The starting design is an antibody Fv directed at a helix-turn-helix domain-containing protein from Actinomycetes.

Starting design: VH: QVQLQQPGAELVKPGASVKVSCKASGYIPIVHVFYWVKQRPGQGLEWIGRINPILGIINYNQKFKGKATLTVDKSSSTAYMQLSSLTSEDSAVYYCAIMFMIGAIRNEYWGQGTSVTVSS VL: DIVMTQSQKFMSTSVGDRVSVTCKASQNINNYLAWYQQKPGQSPKALIYSATNRYSGVPDRFTGSGSGTDFTLTISNVQSEDLAEYFCQQSYSETETFGAGTKLELK

Target: MNSERLSGLGLEPVLTTSELAEYLGVHVQAIYDLRTDGRGPAGMRVGREIRYRVSDVIRWLDGIHESQAVPAFGGEA

This is the structural model for those sequences.
């Protein structure tokens, strides 16, 4: 299946735990800790591995952002 | 383009503390990290620690636990590093850096450095 | 702590040559390896992340390779502006560490 056909299917990108950790700027252990504490983004079990939909990560980040008093960053719209 | 502004120099006495600022300007995504690096004259780079403001996660090099304290003022996009109980070994240039992802593209920007001089 | 060893402190080369800067980790760090360039009197500049990925604006003559414990930064077609010190850095552990650096000198 080539990349053009996959794009036509509308498949959402998913992240590995290491990719999520890189995106968040944390170590992989922090992702595992968040998941263990029930404070992390929703994950999908694929075999023995966990994958994270980008949309679930964004929703999770939005939840953290909304639950905190949102400080005004100079560059944030 | 993101720019990081640090004070150019800090002259401090032994035993005192200093708080070095690192103000980020430009567009900065909500998810980002600041980190700090020490460089003594003619020496290599030594990683001090990093802080993830949205998650509240801070990691320190063990050598700097108790020496350095990292904080962020989210409202002004300013990272701070406080160095305590200063000695001559703390005289160095201190860099701040900011890292974030836009999509799959990693972005990293560095301040010009703050020269901290500890002298009696 | 993970020790990052850059076995050569100095390397001499000529414009147009190919040079390879090496970095060895004291344990497996997968691909959590970055390369930095620092010119005299300047702050470091990030060149490579995740062992092989160039940052935007980094010339394609800079190539990162390796994984696990052995990593290489290759500069093809060396230019005079490439005179700098090069550092590797691991981000595999919670305490990130730099190599001691390799100074590239032109003959």
């Amino acid at each position: 299946m080539n990349s053009e056909r996959l794009s036509g299917l509308g498949l959402e990108p998913v992240l590995t735990t290491s990719e999520l950790a890189e995106y968040l700027g944390v170590h992989v252990q922090a992702i595992y800790d968040l998941r263990t504490d029930g404070r992390g983004p929703a994950g999908m079990r694929v075999g023995r591995e966990i994958r994270y939909r980008v949309s679930d990560v964004i929703r999770w980040l939005d939840g953290i952002h909304e639950s905190q008093a949102v400080p005004a960053f100079g560059g944030e719209a | 383009q993101v720019q990081l502004q640090q004070p150019g120099a800090e002259l401090v006495k032994p035993g005192a503390s200093v708080k070095v600022s690192c103000k980020a300007s430009g567009y900065i995504p909500i998810v980002h990290v600041f980190y700090w690096v020490k460089q003594r004259p003619g020496q290599g780079l030594e990683w001090i620690g990093r802080i993830n403001p949205i998650l509240g996660i801070i990691n320190y090099n063990q050598k700097f636990k108790g020496k350095a304290t990292l904080t962020v003022d989210k409202s002004s996009s300013t990272a701070y590093m406080q160095l305590s109980s200063l000695t001559s070994e703390d005289s160095a240039v201190y860099y701040c850096a900011i890292m974030f992802m836009i999509g799959a593209i990693r972005n990293e920007y560095w301040g010009q450095g703050t020269s901290v001089t500890v002298s009696s | 702590d993970i020790v990052m060893t850059q076995s050569q402190k100095f390397m001499s080369t000529s414009v147009g040559d190919r040079v390879s800067v090496t970095c060895k980790a004291s344990q497996n760090i997968n691909n959590y390896l970055a390369w930095y360039q620092q010119k005299p009197g300047q702050s470091p500049k990030a060149l490579i992340y995740s062992a092989t990925n160039r940052y935007s604006g980094v010339p394609d003559r800079f190539t990162g390779s390796g994984s696990g414990t052995d990593f290489t930064l290759t500069i093809s077609n060396v230019q005079s502006e490439d005179l700098a010190e090069y550092f590797c850095q691991q981000s595999y552990s919670e305490t990130e560490t730099f190599g001691a650096g390799t100074k590239l000198e032109l003959k």

All structures and binding effects here are inferred by computation, not observed. Numbering runs sequentially along each chain, and binder residues are marked heavy or light.

The heavy chain makes most of the contact. In CDR-H1, heavy I30 rests on target H65, heavy V31 on target Y23, L24 and L61, and heavy V33 on target G25. In CDR-H2, heavy R50 and N52 meet target V26, with N52 also hydrogen-bonding to the backbone of target L24. Heavy I54 lies against target I64, and heavy L55 against target L24 and W60. Heavy M101 covers target Y23, and light E94 reaches target H27.

## Step 1: heavy R106E

Does heavy R106E make the binder stick better to the target?

Prediction: No, it makes binding worse. Heavy R106, in CDR-H3, grazes target E22, while the glutamate cannot be placed reliably. Repulsion between the two acids is a plausible cause. The starting sequence remains the working design, the best so far.

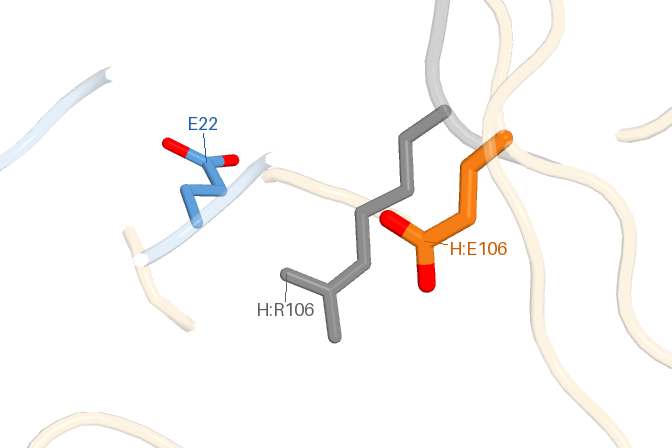
Heavy R106E beside target E22, with the old side chain gray, the new one orange and the target blue. Only one of the repeated predictions is pictured each time, with dashes for its possible hydrogen bonds; the description keeps to bonds found in a majority of the models.

## Step 2: light S93N

Does the light S93N variant bind more tightly than the working design?

Prediction: No, binding is essentially unchanged. The CDR-L3 serine brushes target H27, and the asparagine hydrogen-bonds to it through its own backbone. Bonds also appear from light E96 to target H27 and from the heavy I54 backbone to target Q68. These bring no clear benefit, and the change is dropped.

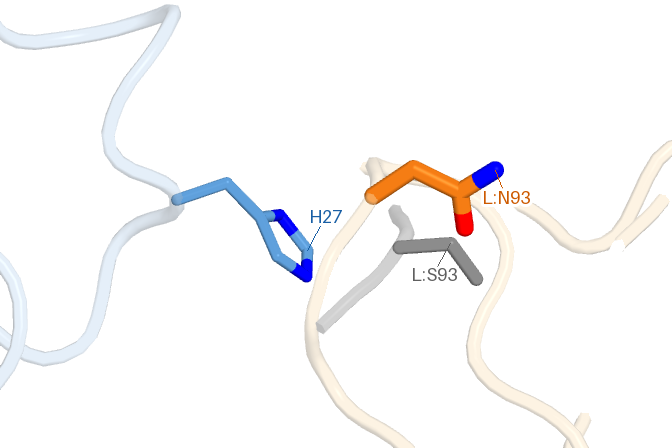
Light S93N beside target H27.

## Step 3: heavy V33T, heavy M101F, light S50R

Is the combined effect of heavy V33T, heavy M101F and light S50R on affinity enhancing, neutral or detrimental?

Prediction: Enhancing. Heavy T33 keeps valine's contact with target G25 and adds hydrogen bonds to the backbone of target L24 and G25. Heavy F101, in CDR-H3, covers target E22 as well as Y23. In CDR-L2, where serine hardly reached target E22, light R50 lies against it and forms a salt bridge. Heavy I57 also gains contact with target A30. All three changes are kept, though none can be credited alone.

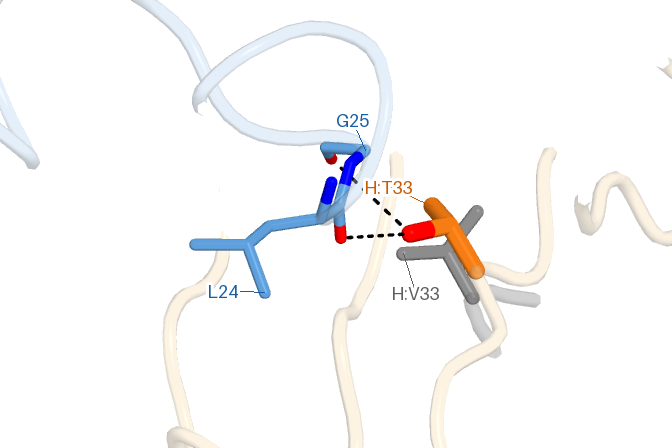
Heavy V33T with target L24 and G25.

## Step 4: heavy I54L

Does heavy I54L improve the binder's hold on the target?

Prediction: Yes, it improves binding. In the working design, heavy I54 makes a backbone hydrogen bond to target Q68. Leucine instead settles against target I64, perhaps because branching farther from the backbone suits this hydrophobic helix surface. The change is carried forward.

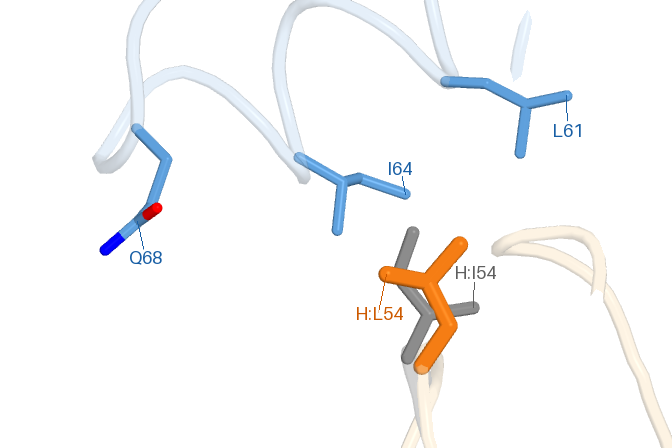
Heavy I54L with target L61, I64 and Q68.

## Step 5: heavy N59V

Is binding tighter with heavy N59V than without it?

Prediction: No; binding is weaker. The CDR-H2 asparagine only skims target H27, and valine makes no lasting contact. So small a loss does not readily explain the result. Asparagine stays.

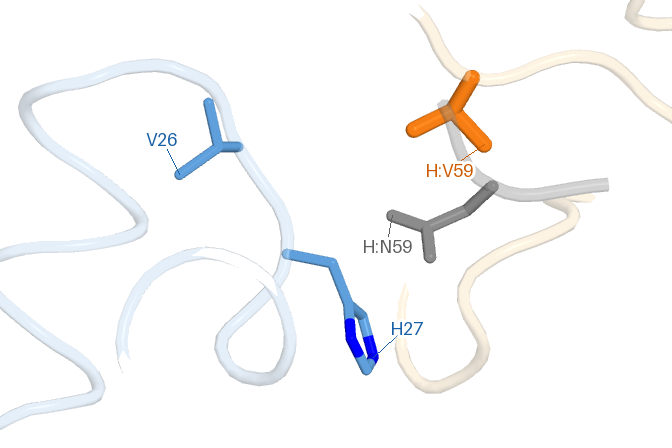
Heavy N59V near target V26 and H27.

## Step 6: light Y92W

How does light Y92W rate for affinity: enhancing, neutral or detrimental?

Prediction: Neutral. Both residues hydrogen-bond to target H27 through the CDR-L3 backbone, which probably makes ring size unimportant. The working design keeps tyrosine.

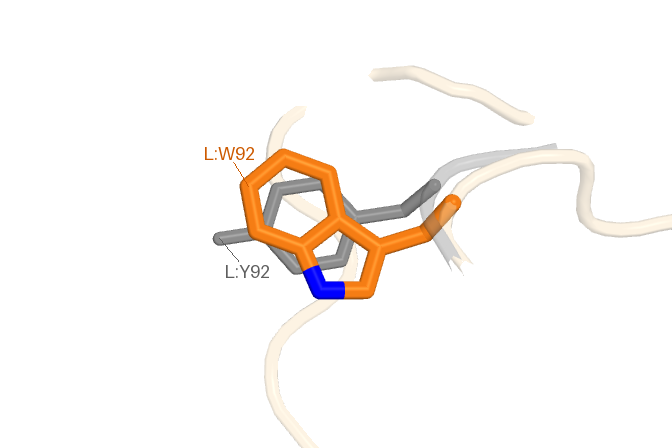
Light Y92W, with no target residue close enough to draw.

## Step 7: heavy R50Y, L55F, N59R

Do heavy R50Y, L55F and N59R together make the binder stick better?

Prediction: No, they make binding far worse. Heavy R50 lies along target G25, V26 and H27; tyrosine gives up G25 but hydrogen-bonds to H27. Heavy F55 keeps target L24 and W60, adds L61 and I64, and bonds through its backbone to target R39. Heavy R59 trades a faint touch on target H27 for contact with A30 and a salt bridge to D33.

The binder also shifts. Heavy Y35 bonds to the target G25 backbone, and light E96 engages target H27 as light Y92 lets go. The new residues may force a poorer overall fit despite the added contacts. All three are discarded.

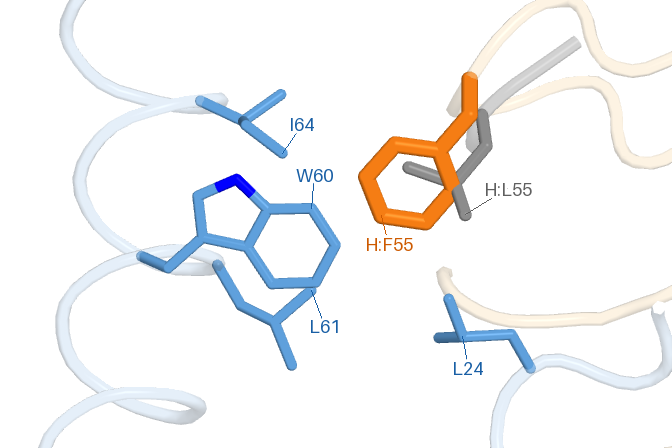
Heavy L55F with target L24, W60, L61 and I64.

## Step 8: heavy R50E

Does the heavy R50E variant bind more tightly than the working design?

Prediction: No; it binds more weakly. Glutamate hydrogen-bonds to target H27 but loses arginine's packing along target G25, V26 and H27, and heavy V31 parts from target Y23. Arginine stays, its long side chain apparently better suited to covering this loop.

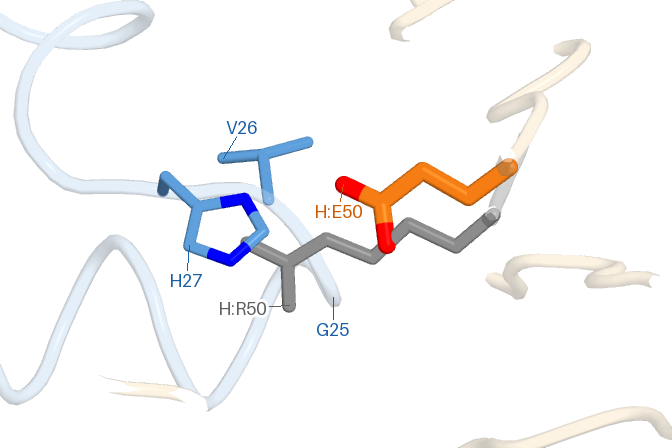
Heavy R50E with target G25, V26 and H27.

## Step 9: heavy G103R, light R50T, light S93I

Taken together, are heavy G103R, light R50T and light S93I enhancing, neutral or detrimental?

Prediction: Detrimental. Heavy 103, in CDR-H3, has no stable contact either way, and light 93 still just brushes target H27. Light T50 replaces the packing and salt bridge at target E22 with a hydrogen bond.

Contacts with the target loop rearrange too. Heavy R50 and N52 lose target V26, and light Y92 loses target H27. Meanwhile heavy R50 bonds to the target G25 backbone, and heavy N59 and light E96 engage target H27. The cost cannot be assigned to one change, and none is kept.

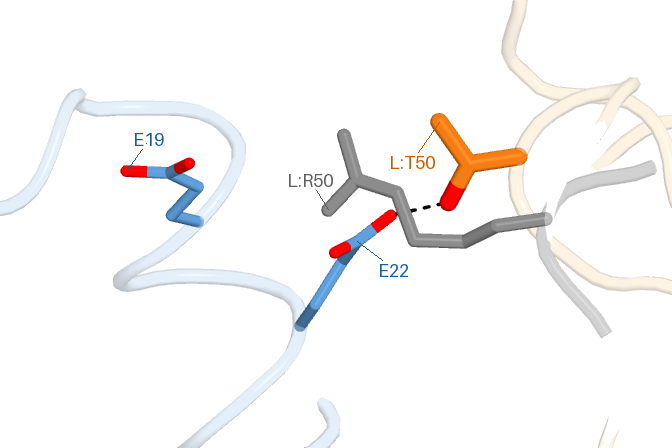
Light R50T near target E19 and E22.

## Step 10: heavy T33S

Does heavy T33S help the binder stick to the target?

Prediction: No, binding stays roughly where it was. Serine still rests on target G25 but lacks threonine's hydrogen bonds to the target L24 and G25 backbone, suggesting that those bonds are dispensable. Threonine is retained.

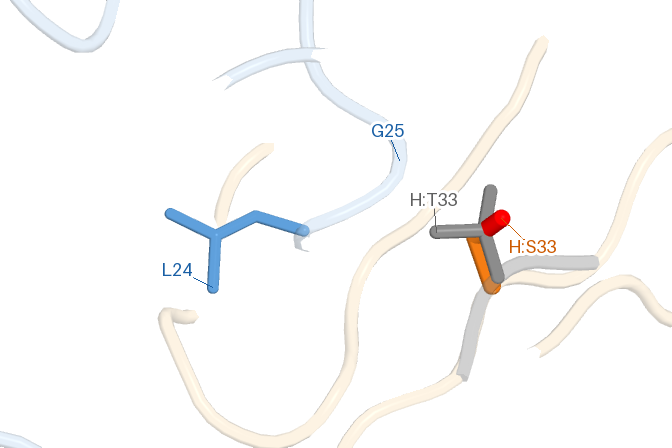
Heavy T33S with target L24 and G25.

## Step 11: heavy I30S, L55M, A104E

Does a variant with heavy I30S, L55M and A104E bind more tightly?

Prediction: No; binding is weaker. Heavy S30 swaps packing against target H65 for a hydrogen bond. Heavy M55 keeps target L24 and W60 and adds L34. Neither residue at heavy 104, in CDR-H3, holds a contact. Lost hydrophobic surface, methionine's flexibility or the added charge could each contribute. The set is dropped.

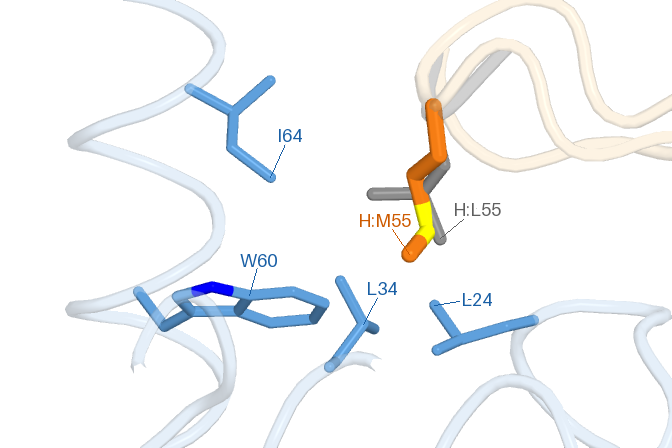
Heavy L55M with target L24, L34, W60 and I64.

## Step 12: light R50Q

Is light R50Q enhancing, neutral or detrimental to affinity?

Prediction: Neutral. Glutamine loses the salt bridge but still lies against target E22. Reaching that residue may therefore matter more than carrying a positive charge. The working design keeps arginine.

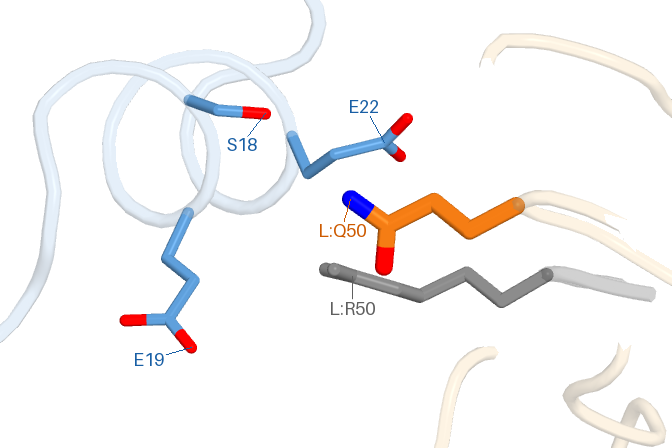
Light R50Q near target S18, E19 and E22.

## Step 13: heavy L54V

Does heavy L54V give the binder a better grip?

Prediction: No, it worsens binding. Leucine sits against target I64, whereas valine only grazes target I64 and Q68, and heavy V31 loses target Y23. Valine seems too short for this space, so leucine stays.

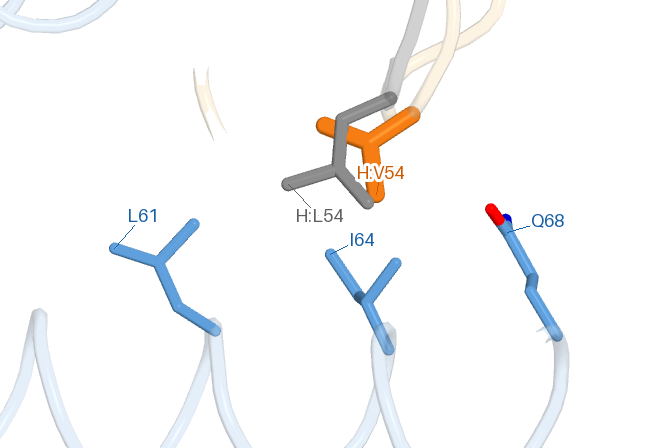
Heavy L54V with target L61, I64 and Q68.

## Step 14: heavy N52Q

Does the heavy N52Q variant bind more tightly than the working design?

Prediction: Yes, it binds more tightly. Both amides hydrogen-bond to the target L24 backbone and rest on target V26, so these contacts do not explain the gain. The binder shifts, and the longer side chain may allow better seating. The change is kept.

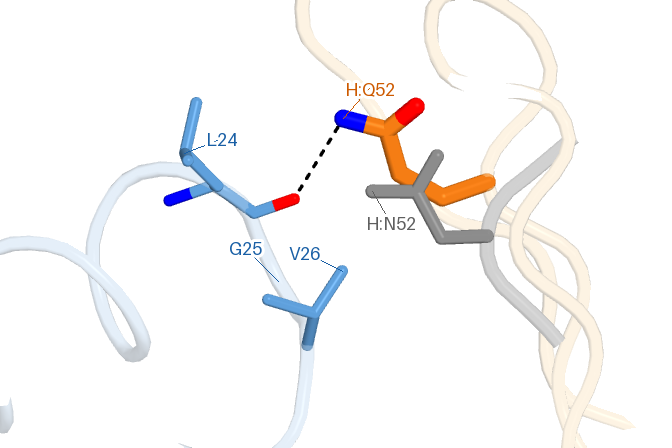
Heavy N52Q with target L24, G25 and V26.

## Step 15: heavy L54W

Which describes the effect of heavy L54W on affinity: enhancing, neutral or detrimental?

Prediction: Strongly detrimental. Tryptophan extends leucine's contact with target I64 to L61 and H65. However, the binder moves, heavy V31 loses target Y23, and framework residue heavy K74 loses its hydrogen bond to target Q68. The ring is probably too bulky, and leucine is retained.

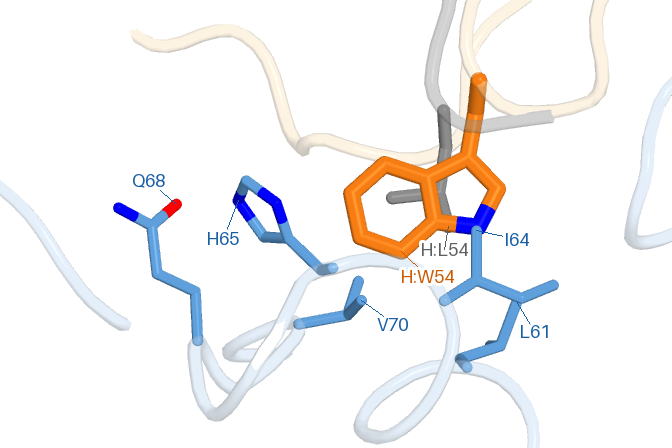
Heavy L54W with target L61, I64, H65, Q68 and V70.

## Which design comes out best?

The design from step 14, carrying heavy V33T, N52Q, I54L and M101F with light S50R, is predicted to bind far better than the start, and its interface is modelled with confidence.

Final design: VH: QVQLQQPGAELVKPGASVKVSCKASGYIPIVHTFYWVKQRPGQGLEWIGRIQPLLGIINYNQKFKGKATLTVDKSSSTAYMQLSSLTSEDSAVYYCAIMFFIGAIRNEYWGQGTSVTVSS VL: DIVMTQSQKFMSTSVGDRVSVTCKASQNINNYLAWYQQKPGQSPKALIYRATNRYSGVPDRFTGSGSGTDFTLTISNVQSEDLAEYFCQQSYSETETFGAGTKLELK

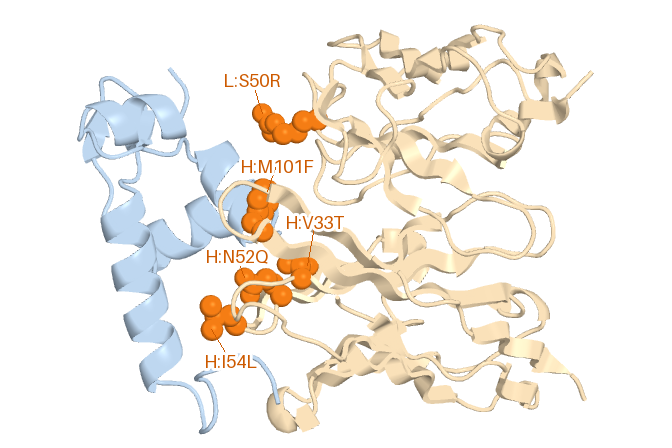
The final complex, with the target pale blue, the binder pale orange and the changed side chains as orange spheres.

## What does this target want from a binder?

The predictions favor hydrophobic cover for the target helices: heavy I30, V31, L54, L55 and F101 against target Y23, L24, W60, L61, I64 and H65. Shape appears critical at heavy 54, where leucine beats isoleucine, valine and especially tryptophan.

Along target L24 to H27, they favor glutamine at heavy 52, a small residue such as threonine or serine at heavy 33, and keeping heavy R50 and N59. Heavy I57, light E94 and the light 92 backbone complete this patch. Near target E22, they favor arginine over glutamate at heavy 106 and accept either arginine or glutamine at light 50.

They argue against acids at heavy 50 and 106, and against added bulk that displaces the binder, even when it brings more contacts.